The target is a probable molybdenum cofactor guanylyltransferase from Flavobacteriales.

Target sequence: MSFSLIILAGGKSSRMGTDKGLLSFKGKPMIQHVIDNLASKFQETIIVSNNKHYDQFKKIRVADNHTSIGPLGGIEAGLFASSTINNIIVSCDSPFTSIDLTNFIVEHHKHKDVIFLENNGLHPFPGFYHKRILPKIKAMIDKQDYKIANLKNYCRVQNLDCSGFDEKYFINFNSTDQIEKFNENPS

Starting minibinder sequence: DDDEDDPEDEAMMTPENLERIRIMVAYLKAVGESETAAFREIAAEFVPGDPEKARRMTRLIKRYYRAQ

The two are predicted to dock like this:
């Protein structure tokens, strides 16, 4: 497969006071679930983080030089470093992201710039991101337009219906309380 | 100044990699870099950790980019 997997791990949670991707969930770091679920199906895996502790996962790590603008900076860094034109971008805090979901995105990628998934709301991750959007991301940053949702104003964004997929695939952990609660009641 | 191309370096100039080069040059110029600086940075991405090969790759990238 001529796709790269880009894992965004650059955001800190002020509520958690630590790096989300390194927090333990079901006996291993949060990001390890994402790697175990997805990485073997891609030509390369890139972790976007300024935290050198991510080097323990033995994947390419790149720094995000726009740490105050949210995930747009991580997308820029990952797309630049990627050795492929076609990319899947995922968040490190989504341990239930499934290869079925990423395969569905791959099946629909042709002739698209960006694909967001729709399942009870719009999800930019996991999503498809063509490397050619890099100059458009630069334009967004220059205008201080940091919302990922606004990509639709700069390039062709397709919202792909995923209502047939389990909502669990889209769960993100935003706090230590969510992780602890889930660990107590794993259903 | 080196006029001979390494066949391994030439093999890297696939249609996909030529598209990558175009995208990366457009992006790097948008952030204010010269074309020459962009070619060097892209070459470093293509052949990381090998400065001598990166120098040769820089000239090759420039040639293929200009030929498009």

Every structure and every change in binding described here is predicted by a computer model, not measured.

Q: Would you expect M24W+Y27V+A30Y to destabilise the binder–target complex?

A: Yes, the complex is predicted to be far less stable, so the starting design remains the parent. All three positions lie on the binder's second helix. In the parent, Met24 rests against the target's Phe80 and Lys131, while the backbone of Ala30 hydrogen-bonds to target Lys138. Between them, Tyr27 hydrogen-bonds to target Glu76 and touches the target's Phe80, Leu134, Pro135 and Lys138.

The variant cannot be placed reliably on the target. Valine has neither tyrosine's reach nor its hydroxyl, and the two new aromatic side chains may crowd the interface, but these effects cannot be separated.

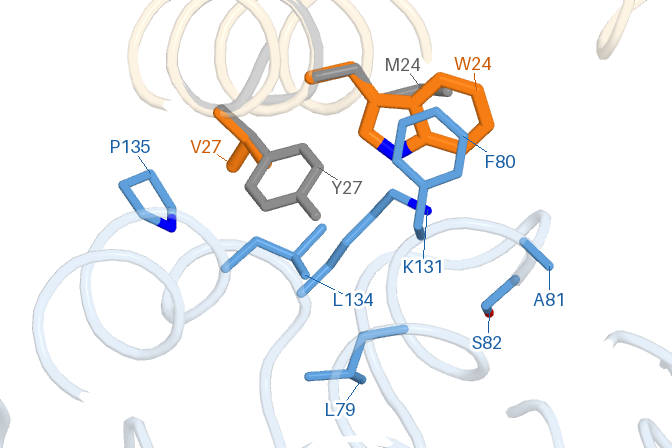
Y27V and M24W overlaid on the parent's pose, with old side chains in gray, new ones in orange and target residues, including Phe80, Lys131 and Leu134, in blue. Throughout, dashed lines are the polar contacts of just the one model drawn; a bond that most other predictions lack is treated as absent in the text.

Q: Where does the R20F variant stand relative to the parent in predicted binding?

A: Far behind, and the parent stays. Arg20, on the binder's second helix, lies against the target's Ser83, Ile85 and Lys131. Phenylalanine removes a positive charge from beside that lysine and offers the isoleucine a nonpolar partner, which sounds helpful. Yet the model finds no convincing pose for this variant, and the parent's contacts do not explain why.

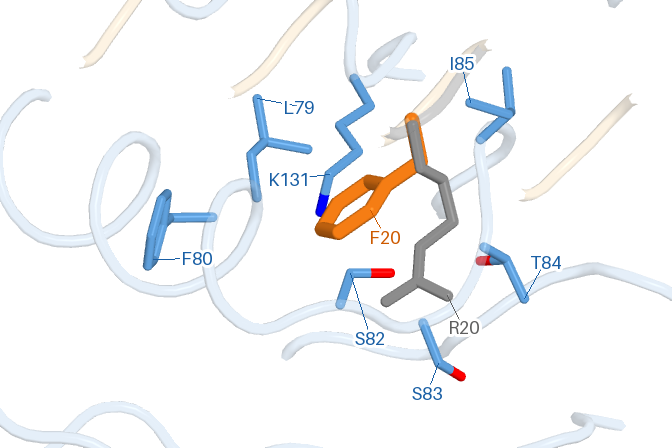
R20F overlaid on the parent's pose, near target Ser83, Thr84, Ile85 and Lys131.

Q: Is predicted binding gained or reduced with E45R?

A: Gained, by a large margin, and this variant becomes the parent. Position 45 sits on the binder's third helix, where both the old glutamate and the new arginine lean on target Phe80. The binder's Glu41 loses its packing against the same ring.

No new contact accounts for the gain. One possibility is electrostatic: a negative charge may be unwelcome one helical turn from binder Glu41, facing a target patch that includes Glu76.

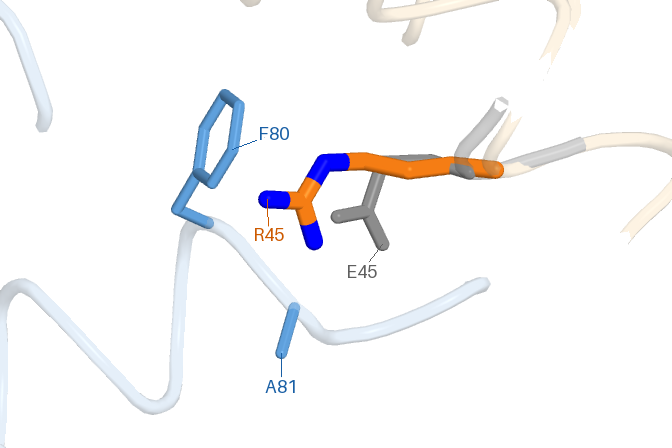
E45R beside target Phe80 and Ala81.

Q: Does F46R make the binder less effective in the model?

A: Yes, it is predicted to bind far less well, and the parent is kept. Neither phenylalanine nor arginine at this third-helix position makes a lasting contact with the target. Elsewhere, binder Glu16 loses its hydrogen bond to the backbone of target Ile85, and binder Arg20 no longer holds its charge close to target Lys131. The effect appears indirect, perhaps through a change in how the binder's helices sit together.

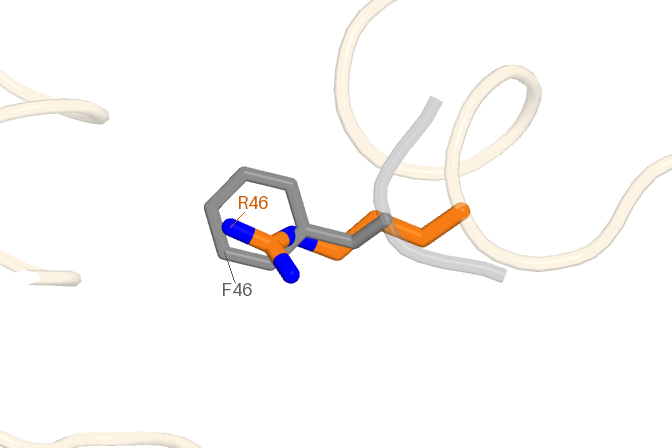
F46R, with no target residue near enough to be drawn.

Q: Would you expect E16Q+E41L+R45G to destabilise the complex?

A: Yes, computed stability falls sharply, so none of these is retained. In the parent, Glu16 on the second helix touches target Ile85 and hydrogen-bonds to its backbone. On the binder's third helix, Arg45 rests on target Phe80, which Glu41 only grazes.

There is no trustworthy pose from which to read new contacts. Glycine removes a side chain from Phe80 and tends to loosen helices, while glutamine changes the hydrogen bonding available at binder position 16. Either could contribute, as could the leucine.

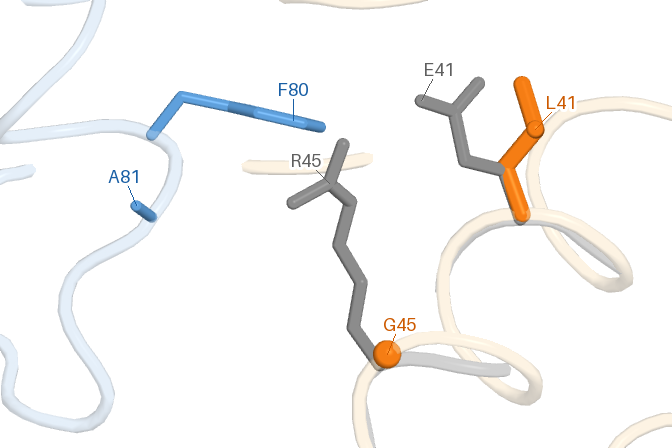
R45G and E41L overlaid on the parent's pose, beside target Phe80 and Ala81.

Q: How does L28M+V31A+R45M compare with the parent in predicted binding?

A: It falls far behind and is set aside. On the binder's second helix, Met28 keeps the contact that leucine makes with target Phe80, but shortening Val31 to alanine gives up the contact with target Lys138. The binder adopts a different pose, with its Met45 against the target's Val62, Ala77 and Phe80 and a backbone-to-backbone hydrogen bond to target Ala63. Extra contacts at one position evidently need not improve the interface as a whole.

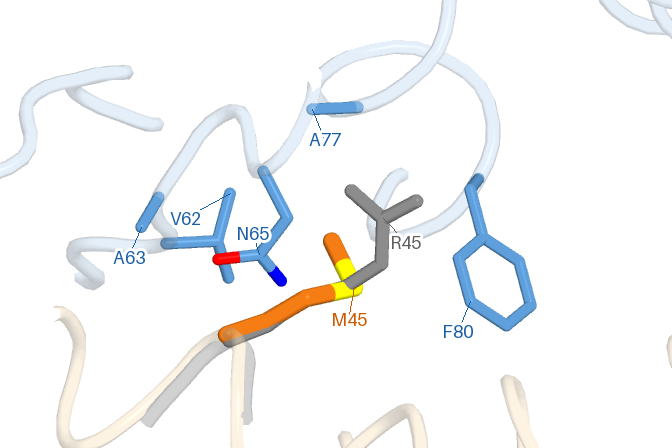
R45M with the parent overlaid on the new pose, near target Val62, Ala63, Ala77 and Phe80.

Q: Does R45Y raise or lower predicted binding?

A: Neither; it is about the same, and the parent keeps Arg45. Where arginine touches target Phe80, tyrosine meets the target's Asn65, Glu76, Ala77 and Phe80 in a different pose. It also hydrogen-bonds to target Glu76 and, backbone to backbone, to target Ala63.

A positive charge therefore seems unnecessary at binder position 45. Arginine and tyrosine both offer a large, flat group that can donate hydrogen bonds, and neither carries glutamate's negative charge, which may be why they fare alike.

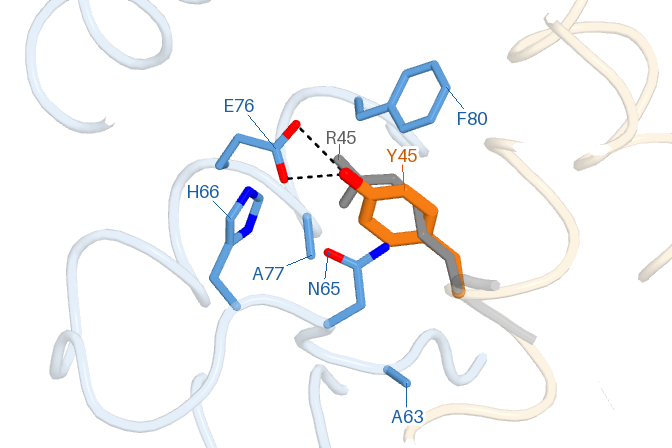
R45Y with the parent overlaid on the new pose, near target Ala63, Asn65, Glu76 and Phe80.

Q: Is Y27T predicted to make the binder less effective?

A: Yes, far less effective, so the tyrosine stays. In this parent, Tyr27 hydrogen-bonds to target Glu76 and lies against the target's Phe80, Leu134 and Lys138. With threonine, the model cannot settle on a binding pose.

Threonine has a hydroxyl too, but it is probably too short to reach the glutamate or cover the surrounding nonpolar surface. This fits the earlier variant containing the similarly shaped valine, and here the loss traces to binder position 27 alone.

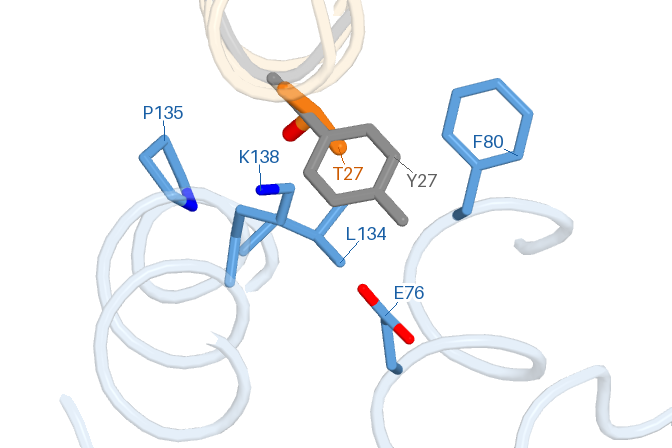
Y27T overlaid on the parent's pose, among target Glu76, Phe80, Leu134, Pro135 and Lys138.

Q: Would you expect E16T+L28V+R45V to make the complex less stable?

A: Yes, it is likely much less stable, and the parent is unchanged. The binder docks differently, and its Thr16 keeps neither the packing nor the hydrogen bond that glutamate has with target Ile85. Binder Val28 and Val45 both still touch target Phe80, and Val45 adds a contact with target Val62 and a backbone hydrogen bond with target Ala63.

The lost hold on Ile85 is one plausible cause. All three new residues also branch close to the backbone, which generally suits helices less well.

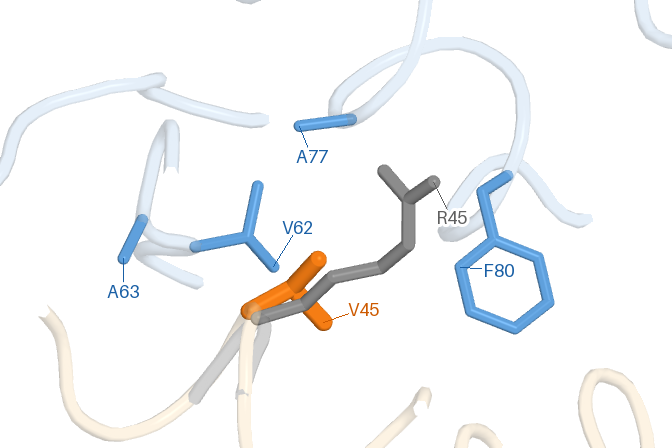
R45V with the parent overlaid on the new pose, near target Val62, Ala63, Ala77 and Phe80.

Q: Where does the model place E16I relative to the parent?

A: Far behind in predicted binding, so Glu16 is retained. Isoleucine's side chain cannot replace the hydrogen bond to the backbone of target Ile85, and it finds no lasting contact of its own. As the pose shifts, binder Glu19 leaves target Ile85 and binder Ile23 leaves target Arg132.

Binder Arg20 moves its charge away from target Lys131, forms a salt bridge with target Glu44, and touches target Ala81 while hydrogen-bonding to its backbone. These attractive-looking contacts do not compensate, suggesting that Glu16 helps hold this parent in position.

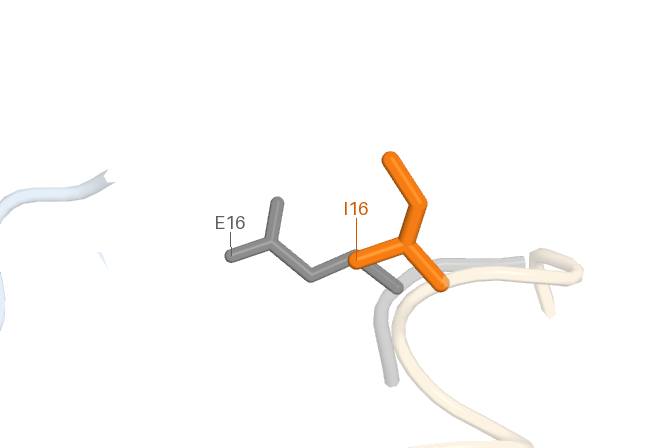
E16I with the parent overlaid on the new pose and no target residue within drawing range.

Q: Is binding expected to be gained or reduced with I23R+L28E+V31N?

A: Greatly reduced in the prediction, and the variant is dropped. These are three nonpolar residues on the binder's second helix: Ile23 meets the target's Lys131, Arg132 and Leu134, Leu28 meets target Phe80, and Val31 meets target Lys138. In the variant's altered pose, Arg23 only brushes target Ser83, Asn31 hardly reaches target Lys138, and Glu28 sits against target Phe80.

Arginine may be repelled by the target's basic residues, and a carboxylate is usually a poor cover for a phenyl ring. The individual costs remain unknown.

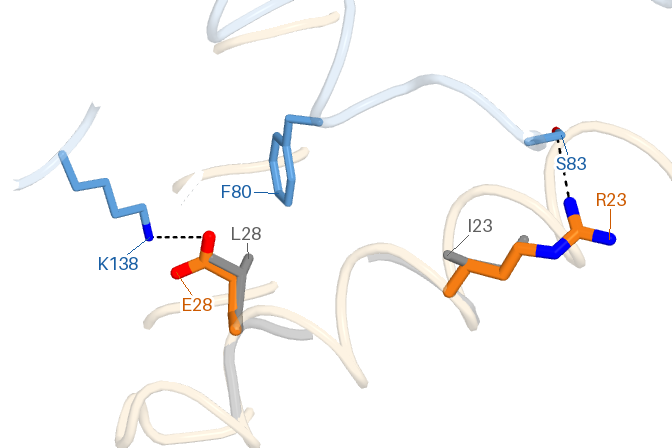
I23R and L28E with the parent overlaid on the new pose, near target Phe80, Ser83 and Lys138.

Q: Does R20F+A30L+F46R render the binder less effective in the model?

A: No, it is predicted to bind better, and all three substitutions join E45R in the new parent. Binder Phe20 keeps arginine's contacts with the target's Ser83, Ile85 and Lys131, adds target Thr84, and carries no charge to repel the lysine. Binder Leu30 rests on target Pro135, replacing alanine's backbone hydrogen bond to target Lys138. Binder position 46 still has no lasting target contact.

Meanwhile, binder Arg45 gains a hydrogen bond to the backbone of target Phe80, although it now approaches the positive charge of target Lys131. The binder gives up Glu16's hydrogen bond and Glu19's packing at target Ile85, along with Tyr27's contact with target Lys138.

Context matters here. R20F alone is strongly unfavorable in the starting design, as is F46R alone after E45R. The substitutions appear to depend on their surroundings, and with no variant isolating A30L, it cannot take the credit.

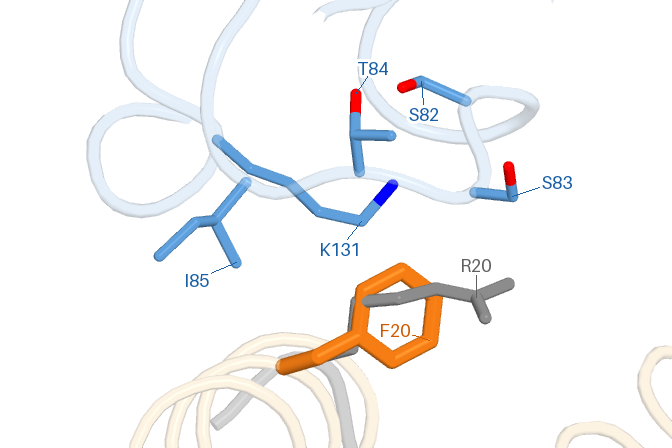
R20F beside target Ser82, Ser83, Thr84, Ile85 and Lys131.

Q: Would you expect M12L+E35D+A37E to destabilise the complex?

A: No, predicted stability stays about the same, and the parent is kept. Position 12 is on the binder's first helix and positions 35 and 37 are on its third; none engages the target steadily before or after.

Contacts do shuffle elsewhere. Binder Glu19 regains target Ile85, and binder Tyr27 and Leu30 reach target Lys138. In exchange, binder Glu16 leaves target Ile85, binder Phe20 leaves target Thr84, and binder Arg45 loses its hydrogen bond to target Phe80. These changes may roughly cancel.

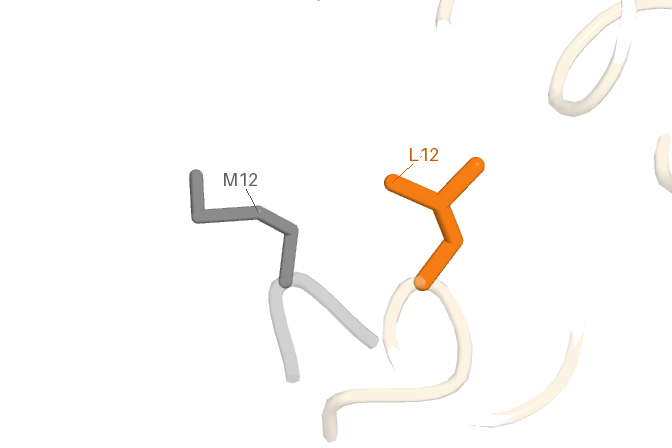
M12L, with no target residue close enough to show.

Q: Where does A11P+N17D+S34L stand against the parent in predicted binding?

A: About level, and it is not carried forward. The substitutions fall in the binder's first helix, its second helix and a loop, respectively, and neither the old nor the new residues keep contact with the target.

Binder Arg45 trades its packing and hydrogen bond at target Phe80 for a salt bridge with target Glu44, while binder Ile42 takes up contact with Phe80. Binder Glu19 gains target Ile85 as binder Phe20 loses target Thr84. The model apparently treats this as an even exchange.

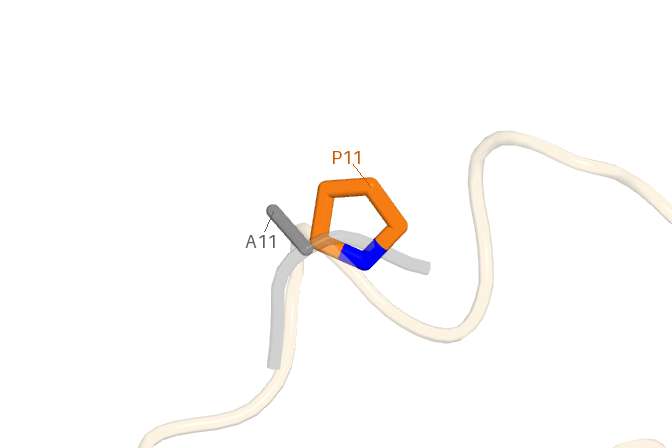
A11P with the parent overlaid on the new pose and no target residue near enough to appear.

Q: Is predicted binding gained or reduced with E8G+S34L+I61F?

A: Reduced, so the parent stands. These binder positions, in the first helix, a loop and the fourth helix, have no persistent target contact in either design. Binder Glu19 and Ile42 pick up target Ile85 and Phe80, respectively, and binder Arg46 hydrogen-bonds to the backbone of target Ser83. The binder loses Glu16's contact with target Ile85, Phe20's with target Thr84, and Arg45's hydrogen bond to target Phe80.

These exchanges do not clearly explain the decline. Since S34L also appears in the previous, neutral variant, suspicion falls on glycine loosening a helix or phenylalanine disturbing the binder's own packing.

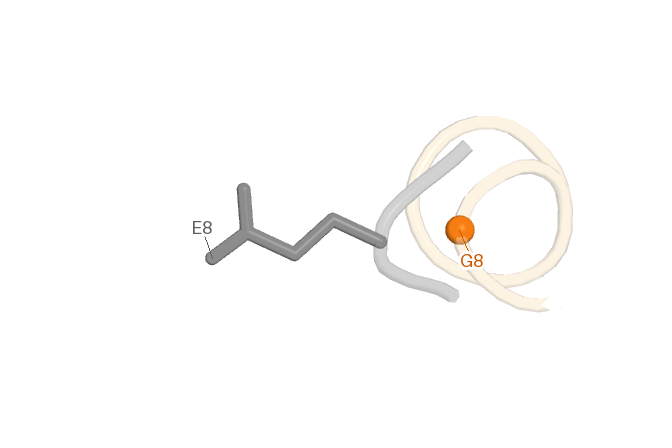
E8G with the parent overlaid on the new pose and no target residue close enough to draw.

The best design overall carries R20F+A30L+E45R+F46R. It is predicted to bind far better than the starting design, and its interface is modelled with confidence.

Final sequence: DDDEDDPEDEAMMTPENLEFIRIMVAYLKLVGESETAAFREIAARRVPGDPEKARRMTRLIKRYYRAQ

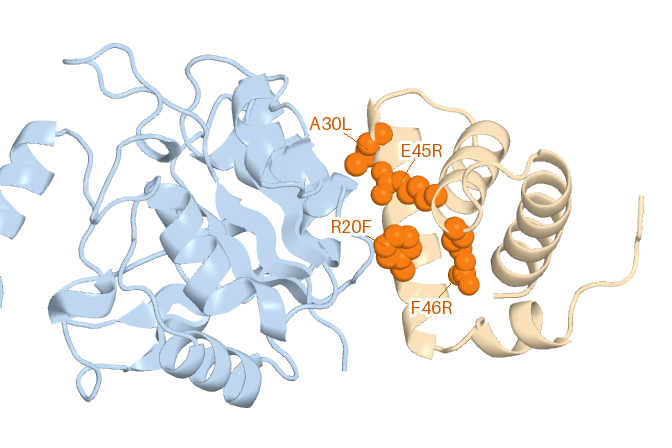
The whole final complex, with the target in pale blue, the binder in pale orange and the side chains from R20F+A30L+E45R+F46R as orange spheres.

The predictions favor a binder that lays a mostly nonpolar helical face across the target's Phe80, Ile85 and the stretch from Lys131 to Lys138. Binder position 27 suits tyrosine, whose ring covers target Phe80 and Leu134 while it hydrogen-bonds to target Glu76. Around it, the binder's Ile23, Met24, Leu28 and Val31 supply nonpolar packing, though they are only varied in combinations. Glutamate is favored at binder position 16, beside target Ile85, and binder Glu19 forms a salt bridge with target Arg132 in the final model.

At binder position 45, the predictions favor a large, non-acidic side chain against target Phe80. Arginine also hydrogen-bonds to the backbone of target Phe80 and Ala81 in the final design, and tyrosine does about as well in an earlier parent. The binder's Phe20, Leu30 and Arg46 are favored as a set, with the phenylalanine near target Ile85 and the leucine on target Pro135.

The predictions argue against shrinking binder Tyr27, replacing Glu16, making the nonpolar face polar, or introducing R20F or F46R alone. The variants that change only positions away from the interface bring no predicted gain.